# Replacements in a minibinder against a Janibacter hydrolase

The target is an SGNH/GDSL hydrolase family protein from Janibacter, or possibly one domain of it.

Target sequence: MSTDDQDRVRTFIYGSCVSRDTLETMGDTHELIAYVARQSAVSAGHPAEGVWSKLEPIESPFQRRNVQGDIEGDALTQLARRADEVDVLVIDLIDERGGVVEVGGGYVSRLAELWRAGGAEATSDGHQIDFGTDEHFALWSPAIARLAAEIDELGLTDRVVVLETAWADALDDGESLEAKESGLTPDEANARYRRYYDRVRRLGWQVVTLPAELTASTREHQWGASPFHYTAQAYGHLAAGIRDAVSPR

Starting binder, 63 residues: MTREEAKAAIKEFRKWLKRELKKLKEIRKANGGANPEVLAILAEKMEELGLPAEEAYLYIPVD

Co-folded model of the target and the binder:
């Protein structure tokens, strides 16, 4: 009983800074054992041949691993390797926001780490598929269903928690956050995300939804104000939701 | 713009970005992490090079 603080809940994240920031508030009870970021469900299982060799070196080991993982489409491989160690699988959809580029027989996620390393040049002959379009959703819907089926084969369905977080259009003091992210206003993004979260609700996973009254940004966030950089109160709510949804034993 | 000209312009833009990275991060920090001024600087440089300014957000510095 007195050593329960040392038996931390082993958490795998397939998601973004939203999941990572949430888990950082939980460090005394939850251990991050793997973090797959910047990899769309469309990219998972669909390696984009020839892209990696065209990029300039990526100095940050974290950024390098995630860009390489996206190009390889390795999310399910990483999960399968760790499946016996996973007490909670936290998923969020924020990194879907960039859409994908179909290239080299596979897909890459159109996000900043890849683009700053030369992604636009490396994928210039590819087909860009924007998040929230009918074309993107037609690819994404079966992809997330396949991910769910493979998670079920690993015995992890009851350990999944999806974080549903609308993009904030205001700061916590009421000031309007007049910013676009990934070329979208919060209103545009939230409208586009609706059918993605509706699709997720049919997969049998638990979903923790950030309430509208807590959906605000703050200049105090370590990465500054942004539509998906939330307040400490918002992360506390998400953290409580994770604890309530999955209590591994 | 041809595909090869676009690739050259993007490469030139990224070289410029590497030189300006520290200054852009200081601007962002001075604005409390908000990106509008940085986005404007990136968009202006992209326009100068003939690149689509609406894609400037793909080049915001990350930590």
């Amino acid at each position: 009983m007195s050593t329960d603080d040392q038996d931390r809940v082993r958490t795998f994240i397939y998601g973004s800074c939203v999941s990572r920031d949430t888990l950082e508030t939980m460090g005394d009870t939850h251990e991050l054992i793997a973090y797959v970021a910047r990899q769309s469900a469309v990219s998972a299982g669909h390696p984009a041949e020839g892209v990696w060799s065209k990029l300039e070196p990526i100095e940050s080991p974290f950024q390098r691993r995630n860009v390489q993982g996206d190009i390889e489409g390795d999310a399910l491989t990483q999960l399968a390797r760790r499946a016996d160690e996973v007490d909670v699988l936290v998923i969020d959809l924020i990194d879907e926001r960039g859409g994908v580029v179909e290239v080299g027989g596979g897909y890459v996620s159109r996000l900043a780490e890849l683009w700053r390393a030369g992604g636009a040049e490396a994928t210039s002959d590819g087909h860009q598929i924007d998040f929230g379009t009918d074309e993107h959703f037609a690819l994404w819907s079966p992809a997330i269903a396949r991910l769910a089926a493979e998670i079920d084969e690993l015995g992890l369905t009851d350990r999944v928690v999806v974080l549903e977080t609308a993009w904030a259009d205001a700061l916590d003091d009421g000031e309007s956050l007049e910013a676009k992210e990934s070329g979208l206003t919060p209103d545009e993004a939230n409208a586009r995300y609706r059918r993605y979260y509706d699709r997720v609700r049919r997969l049998g996973w638990q979903v923790v939804t950030l309430p509208a009254e807590l959906t605000a940004s703050t200049r105090e966030h370590q990465w500054g104000a942004s539509p998906f950089h939330y307040t400490a109160q918002a992360y506390g709510h998400l953290a409580a939701g994770i604890r309530d949804a999955v209590s591994p034993r | 713009m041809t595909r090869e000209e676009a690739k050259a312009a993007i490469k030139e833009f990224r070289k410029w970005l590497k030189r300006e990275l520290k200054k852009l991060k200081e601007i962002r920090k001075a604005n409390g992490g908000a990106n509008p001024e940085v986005l404007a600087i990136l968009a202006e440089k992209m326009e100068e090079l003939g690149l689509p300014a609406e894609e400037a957000y793909l080049y915001i510095p990350v930590d």

The site centres on a helical stretch of the target bearing W115, R116, A120 and E121, flanked by loops carrying E56, R110, S182 and W223. The binder meets it with its first helix and its C-terminal loop.

Each effect comes from comparing modelled interfaces, so structures and outcomes are computed, not measured. Every step starts from the best design so far, the parent sequence, and is judged against it.

## The binder's loops and first helix

Step 1 makes G32→E in a binder loop, where glycine grazes target R219, G224 and A225. The predicted verdict is strongly detrimental. The variant has no reliable placement, perhaps because this spot needs glycine's small size or flexibility.

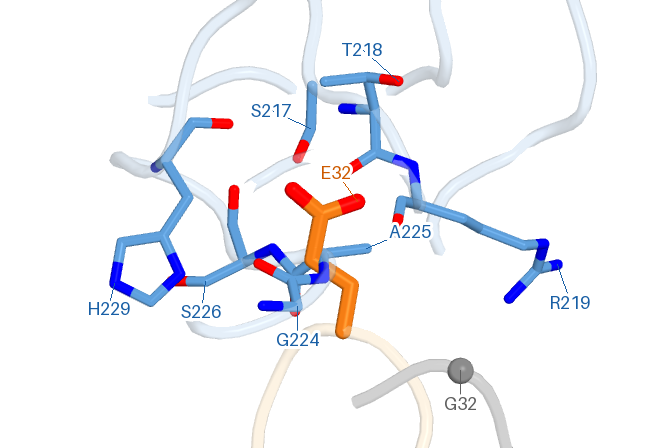
G32→E laid onto the parent pose, with the old residue gray, the new one orange, and target residues including R219, G224 and A225 blue. Only one of the repeated predictions is pictured each time, with dashes for its possible hydrogen bonds; the text counts only contacts that most of the models share.

Step 2 pairs R14→W with D63→T. In the helix, binder R14 forms salt bridges with target E56 and E121 and hydrogen-bonds to the target's R116 backbone; the terminal D63 rests on target W223. Predicted binding worsens sharply. No dependable pose emerges; lost salt bridges are a plausible cause, but either replacement could be responsible.

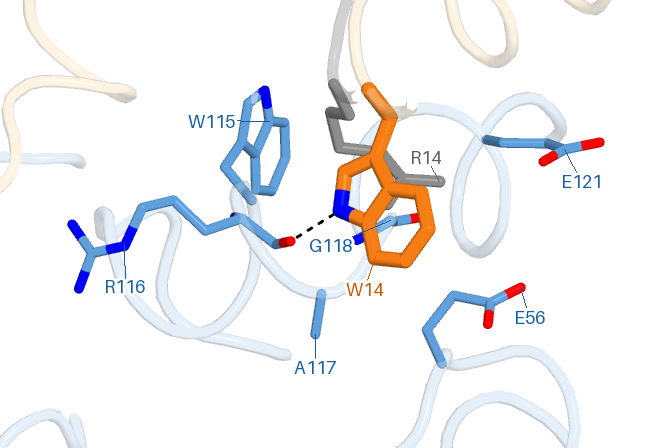
R14→W beside target E56, R116 and E121.

Step 3 combines N31→A, at a helix position without lasting target contact, with D63→N, beside target W223. The variant is expected to bind far less strongly than the parent sequence. Its placement is uncertain, and the contacts do not explain why.

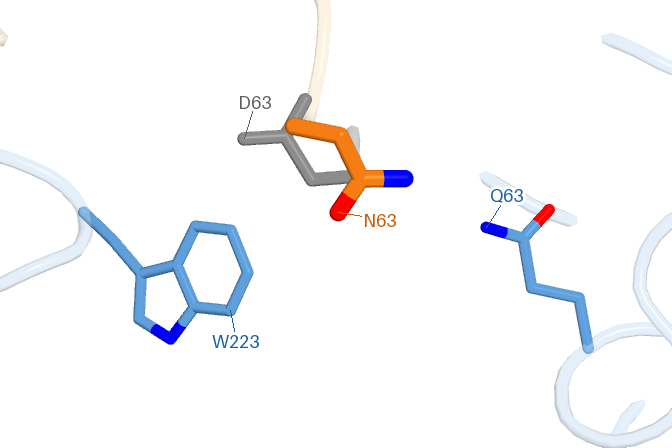
D63→N laid onto the parent pose, near target Q63 and W223.

Step 4 makes Y59→W, where the loop tyrosine lies against target W115 and R116. The computed effect is highly unfavorable. No clear binding mode appears, suggesting that the larger ring fits poorly.

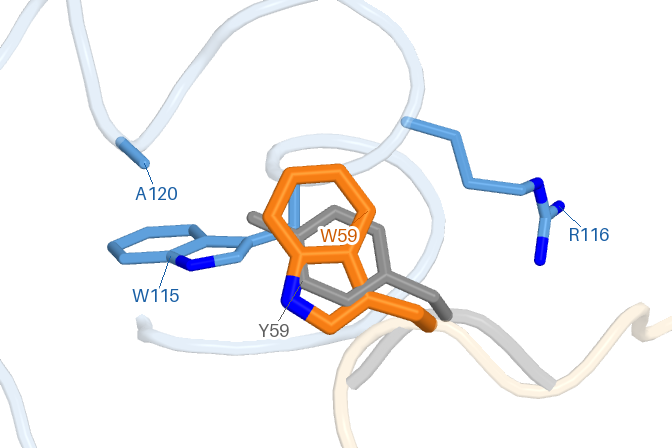
Y59→W beside target W115, R116 and A120.

Step 5 makes K18→E, replacing a helix lysine paired with target E56. In this binder, it is a large predicted setback. The complex is no longer well defined, probably because an attraction becomes a repulsion between acids.

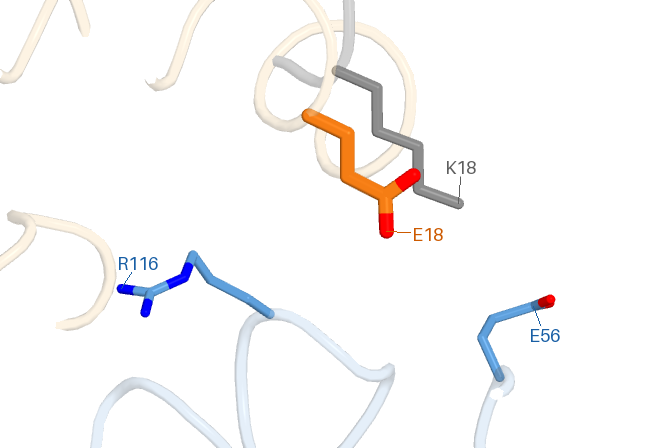
K18→E near target E56 and R116.

Step 6 combines K7→L and L21→E in the helix. Binder K7 lies against target E121 and S124, while binder L21 has no consistent partner. The predicted verdict is strongly beneficial, and both replacements carry forward. L7 keeps the lysine's packing, and E21 forms a salt bridge with target R116. That arginine also gains a hydrogen bond to the binder's Y59 backbone and loses its contacts with binder R14. The new charge pair may drive the gain, though neither replacement is tested alone.

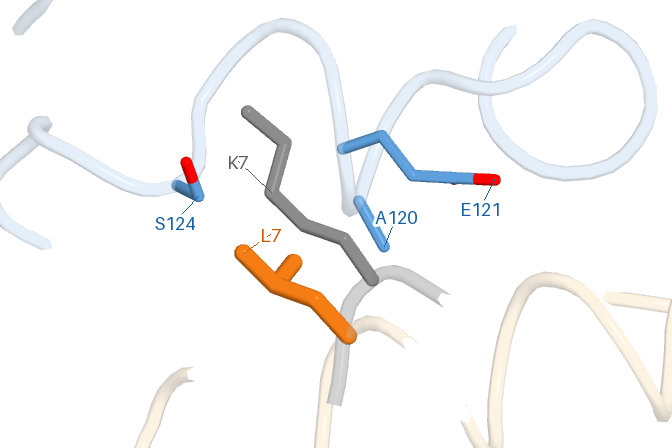
K7→L beside target A120, E121 and S124.

## The target's flanking loops

Step 7 makes Y57→E in the C-terminal loop, where tyrosine hydrogen-bonds to target R110 and leans on target S182. Modelled binding worsens greatly. Glutamate hydrogen-bonds to the backbone of target S182 and G183, but gives up R110 and sits near target E181. The lost bond and like charges likely outweigh the additions.

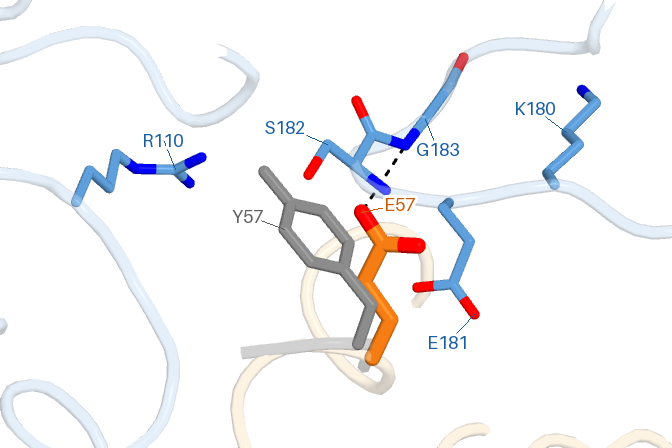
Y57→E among target R110, E181, S182 and G183.

Step 8 makes R28→E at a helix position that only brushes target W223. The variant is predicted to bind about as strongly as the parent sequence, which is retained. E28 has no persistent target contact, so its charge probably matters little.

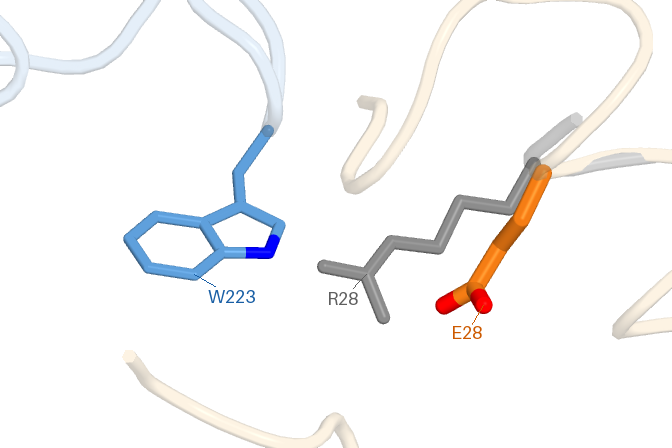
R28→E near target W223.

## Around the target's helical stretch

Step 9 makes I10→E, where the helix isoleucine contacts target A120 and E121. The computed effect is favorable, and E10 joins the parent sequence. It keeps only the contact with target A120, so the contacts offer no clear explanation for the gain.

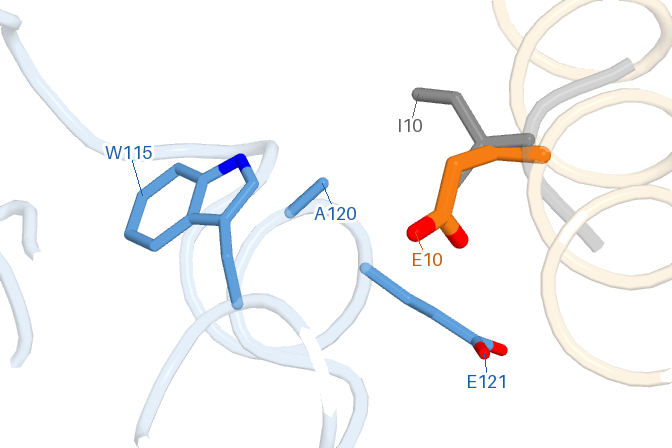
I10→E beside target W115, A120 and E121.

Step 10 makes Y59→F. The tyrosine rests on target W115, and its backbone hydrogen-bonds to target R116. Removing its hydroxyl is a large predicted setback. F59 keeps both interactions and also lies against R116, which loses contact with binder L17. The hydroxyl may help position the ring, although no hydrogen bond from it to the target appears.

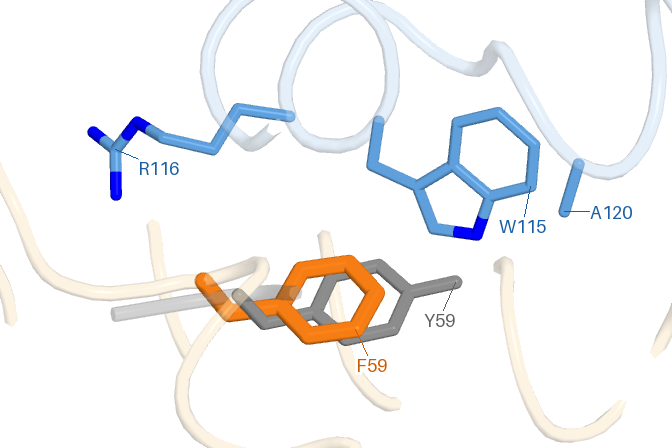
Y59→F beside target W115, R116 and A120.

Step 11 pairs L58→Y with V62→E in the loop. L58 nestles among target R110, L111 and W115, and V62 touches target Q63 and E113. The predicted verdict is strongly detrimental. No trustworthy pose results; tyrosine might crowd its niche, or target E113 might repel the glutamate.

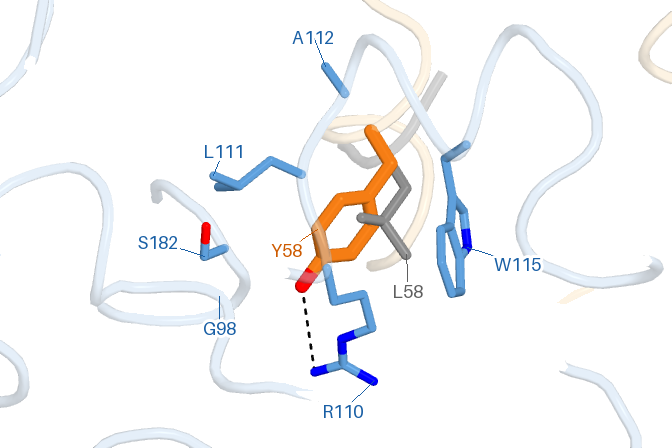
L58→Y among target R110, L111 and W115.

Step 12 makes L58→M in that same niche of target R110, L111 and W115. Predicted binding worsens. Methionine keeps these partners, while the backbone hydrogen bond to target R116 moves from binder Y59 to I60. Branched leucine may seat the loop better than a longer, flexible chain.

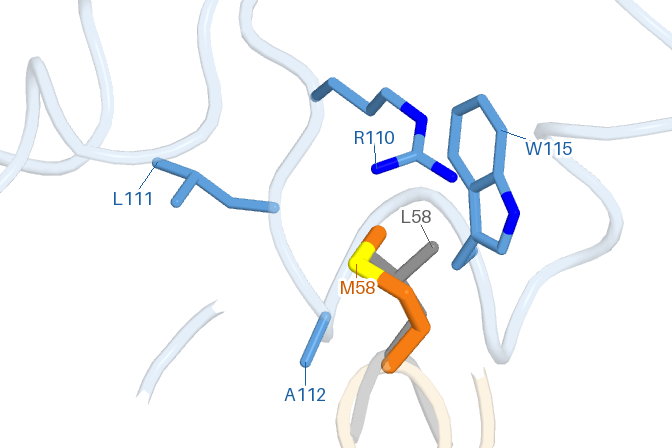
L58→M among target R110, L111, A112 and W115.

Step 13 combines Y59→F, at target W115 and R116, with V62→N, at target Q63 and E113. The variant is expected to bind less strongly than the parent sequence. N62 touches target R38 and hydrogen-bonds to target R97 and E113, while target R116 again trades packing with binder L17 for F59. The loss is smaller than with Y59→F alone, so asparagine's bonds may partly compensate.

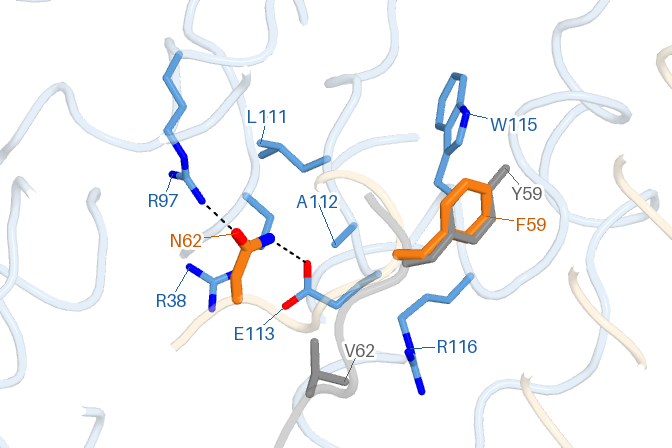
V62→N and Y59→F near target R38, R97, E113, W115 and R116, with the old binder laid onto the new pose.

Step 14 joins R14→Q to L58→Y. R14 bridges target E56 and E121, and L58 sits against target R110, L111 and W115. The computed effect is highly unfavorable. The binder cannot be placed with confidence, which could reflect lost charge, added bulk or both.

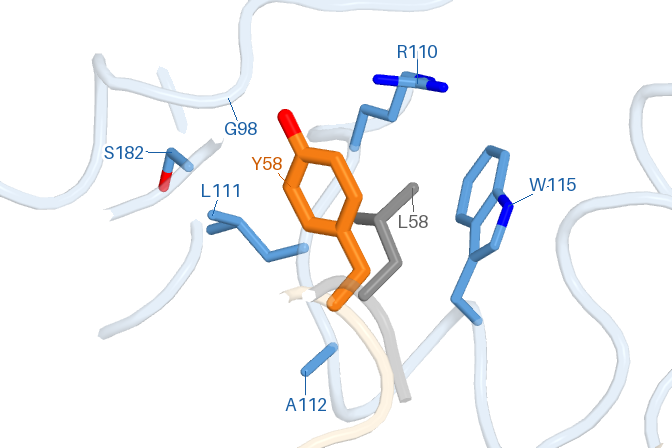
L58→Y laid onto the parent pose, among target R110, L111 and W115.

Step 15 pairs R14→Q, at target E56 and E121, with P61→M, where the loop proline skims target R116. Together they are a large predicted setback. Q14 trades the salt bridges for a hydrogen bond to the target's W115 backbone, and M61 settles against target R116. Binder K11 picks up target E121, but binder R3, L17 and V62 lose contacts. Losing arginine is a likely cause, though losing proline's rigidity could contribute.

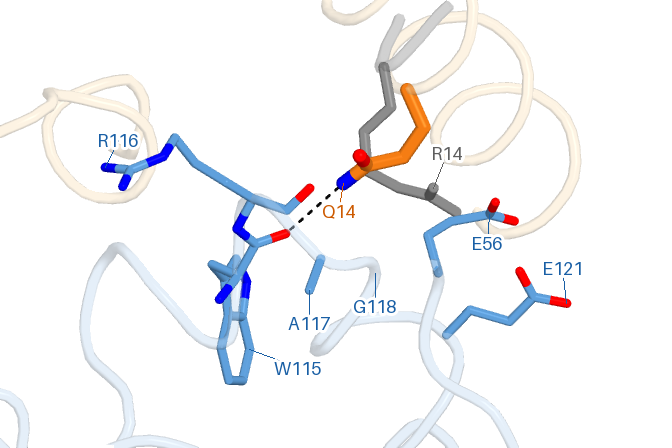
R14→Q beside target E56, W115 and E121.

## The binder's C-terminal loop

Step 16 makes I60→E, where isoleucine lightly touches target A112 and R116. The predicted verdict is beneficial, and E60 carries forward. Its backbone hydrogen-bonds to target R116, while its charge lies near target E181. The bond, perhaps aided by attraction to the arginine, seems to outweigh that repulsion.

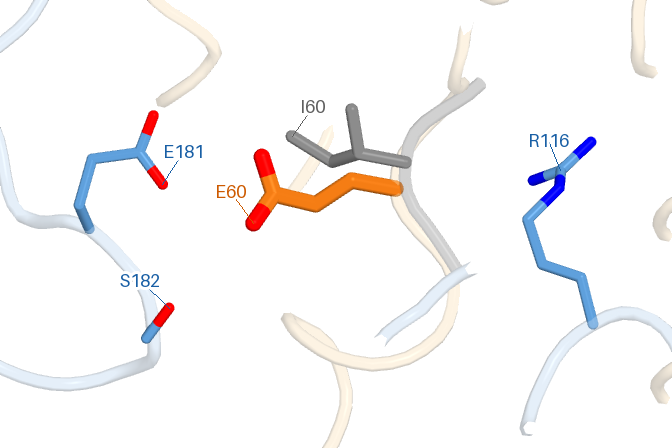
I60→E near target R116, E181 and S182.

Step 17 makes Y57→L, replacing the ring that hydrogen-bonds to target R110 and covers target S182 and G183. Modelled binding worsens sharply. Leucine touches target K180 instead; binder L58 loses target L111, and binder E60 loses its bond to target R116. As with glutamate here, the R110 bond disappears, suggesting that tyrosine anchors the loop.

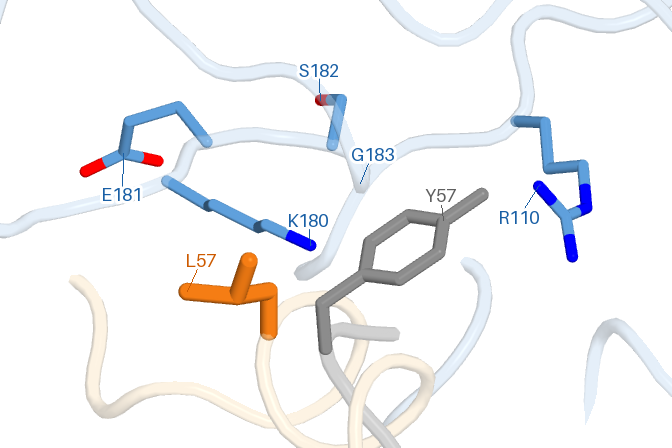
Y57→L among target R110, K180, S182 and G183.

Step 18 combines L58→Y, at target R110, L111 and W115, with Y59→F, at target W115 and R116. The variant is predicted to bind far less strongly than the parent sequence. Y58 hydrogen-bonds to target R110 but leaves L111, and the pose shifts. Binder E55 loses its salt bridge to target R110, and binder E10 approaches the like-charged target E121. These changes probably cost more than the new bond provides, though Y59→F is already costly alone in step 10.

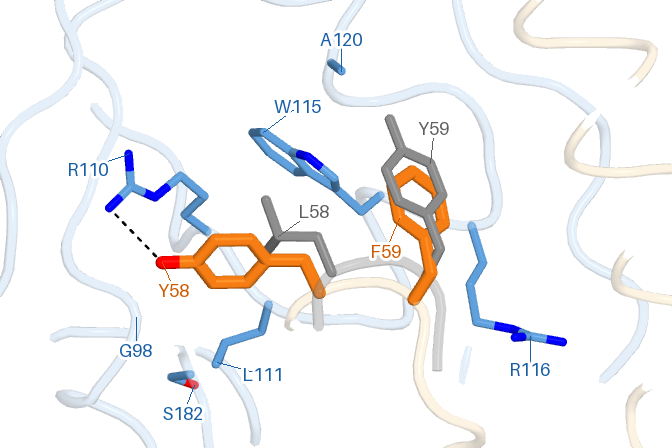
L58→Y and Y59→F among target R110, L111, W115 and R116.

## The whole interface

The best design carries K7→L, I10→E, L21→E and I60→E. It has a confidently modelled interface and is predicted to bind far better than the start.

Final sequence: MTREEALAAEKEFRKWLKREEKKLKEIRKANGGANPEVLAILAEKMEELGLPAEEAYLYEPVD

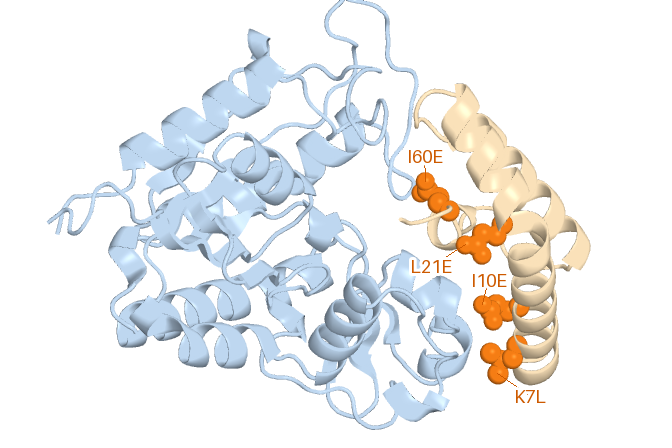
The final complex, with the target pale blue, the binder pale orange and side chains that differ from the start as orange spheres.

Along the binder's helix, the predictions favor complementary charges: arginine at 14 for target E56 and E121, and glutamate at 21 for target R116, alongside leucine at 7. Support for these comes from paired replacements. Single replacements favor glutamate over isoleucine at 10, and lysine over glutamate at 18.

In the binder's C-terminal loop, they favor tyrosine at 57 to reach target R110, leucine at 58 to fit against target L111 and W115, and tyrosine at 59 beside that tryptophan. Glutamate suits binder position 60, whose backbone joins that of Y59 in holding target R116.

The predictions argue against glutamate at binder positions 18, 32 and 57, and against even conservative changes to Y57, L58 and Y59. Every variant tried in that segment is expected to bind less well, including those that gain new hydrogen bonds.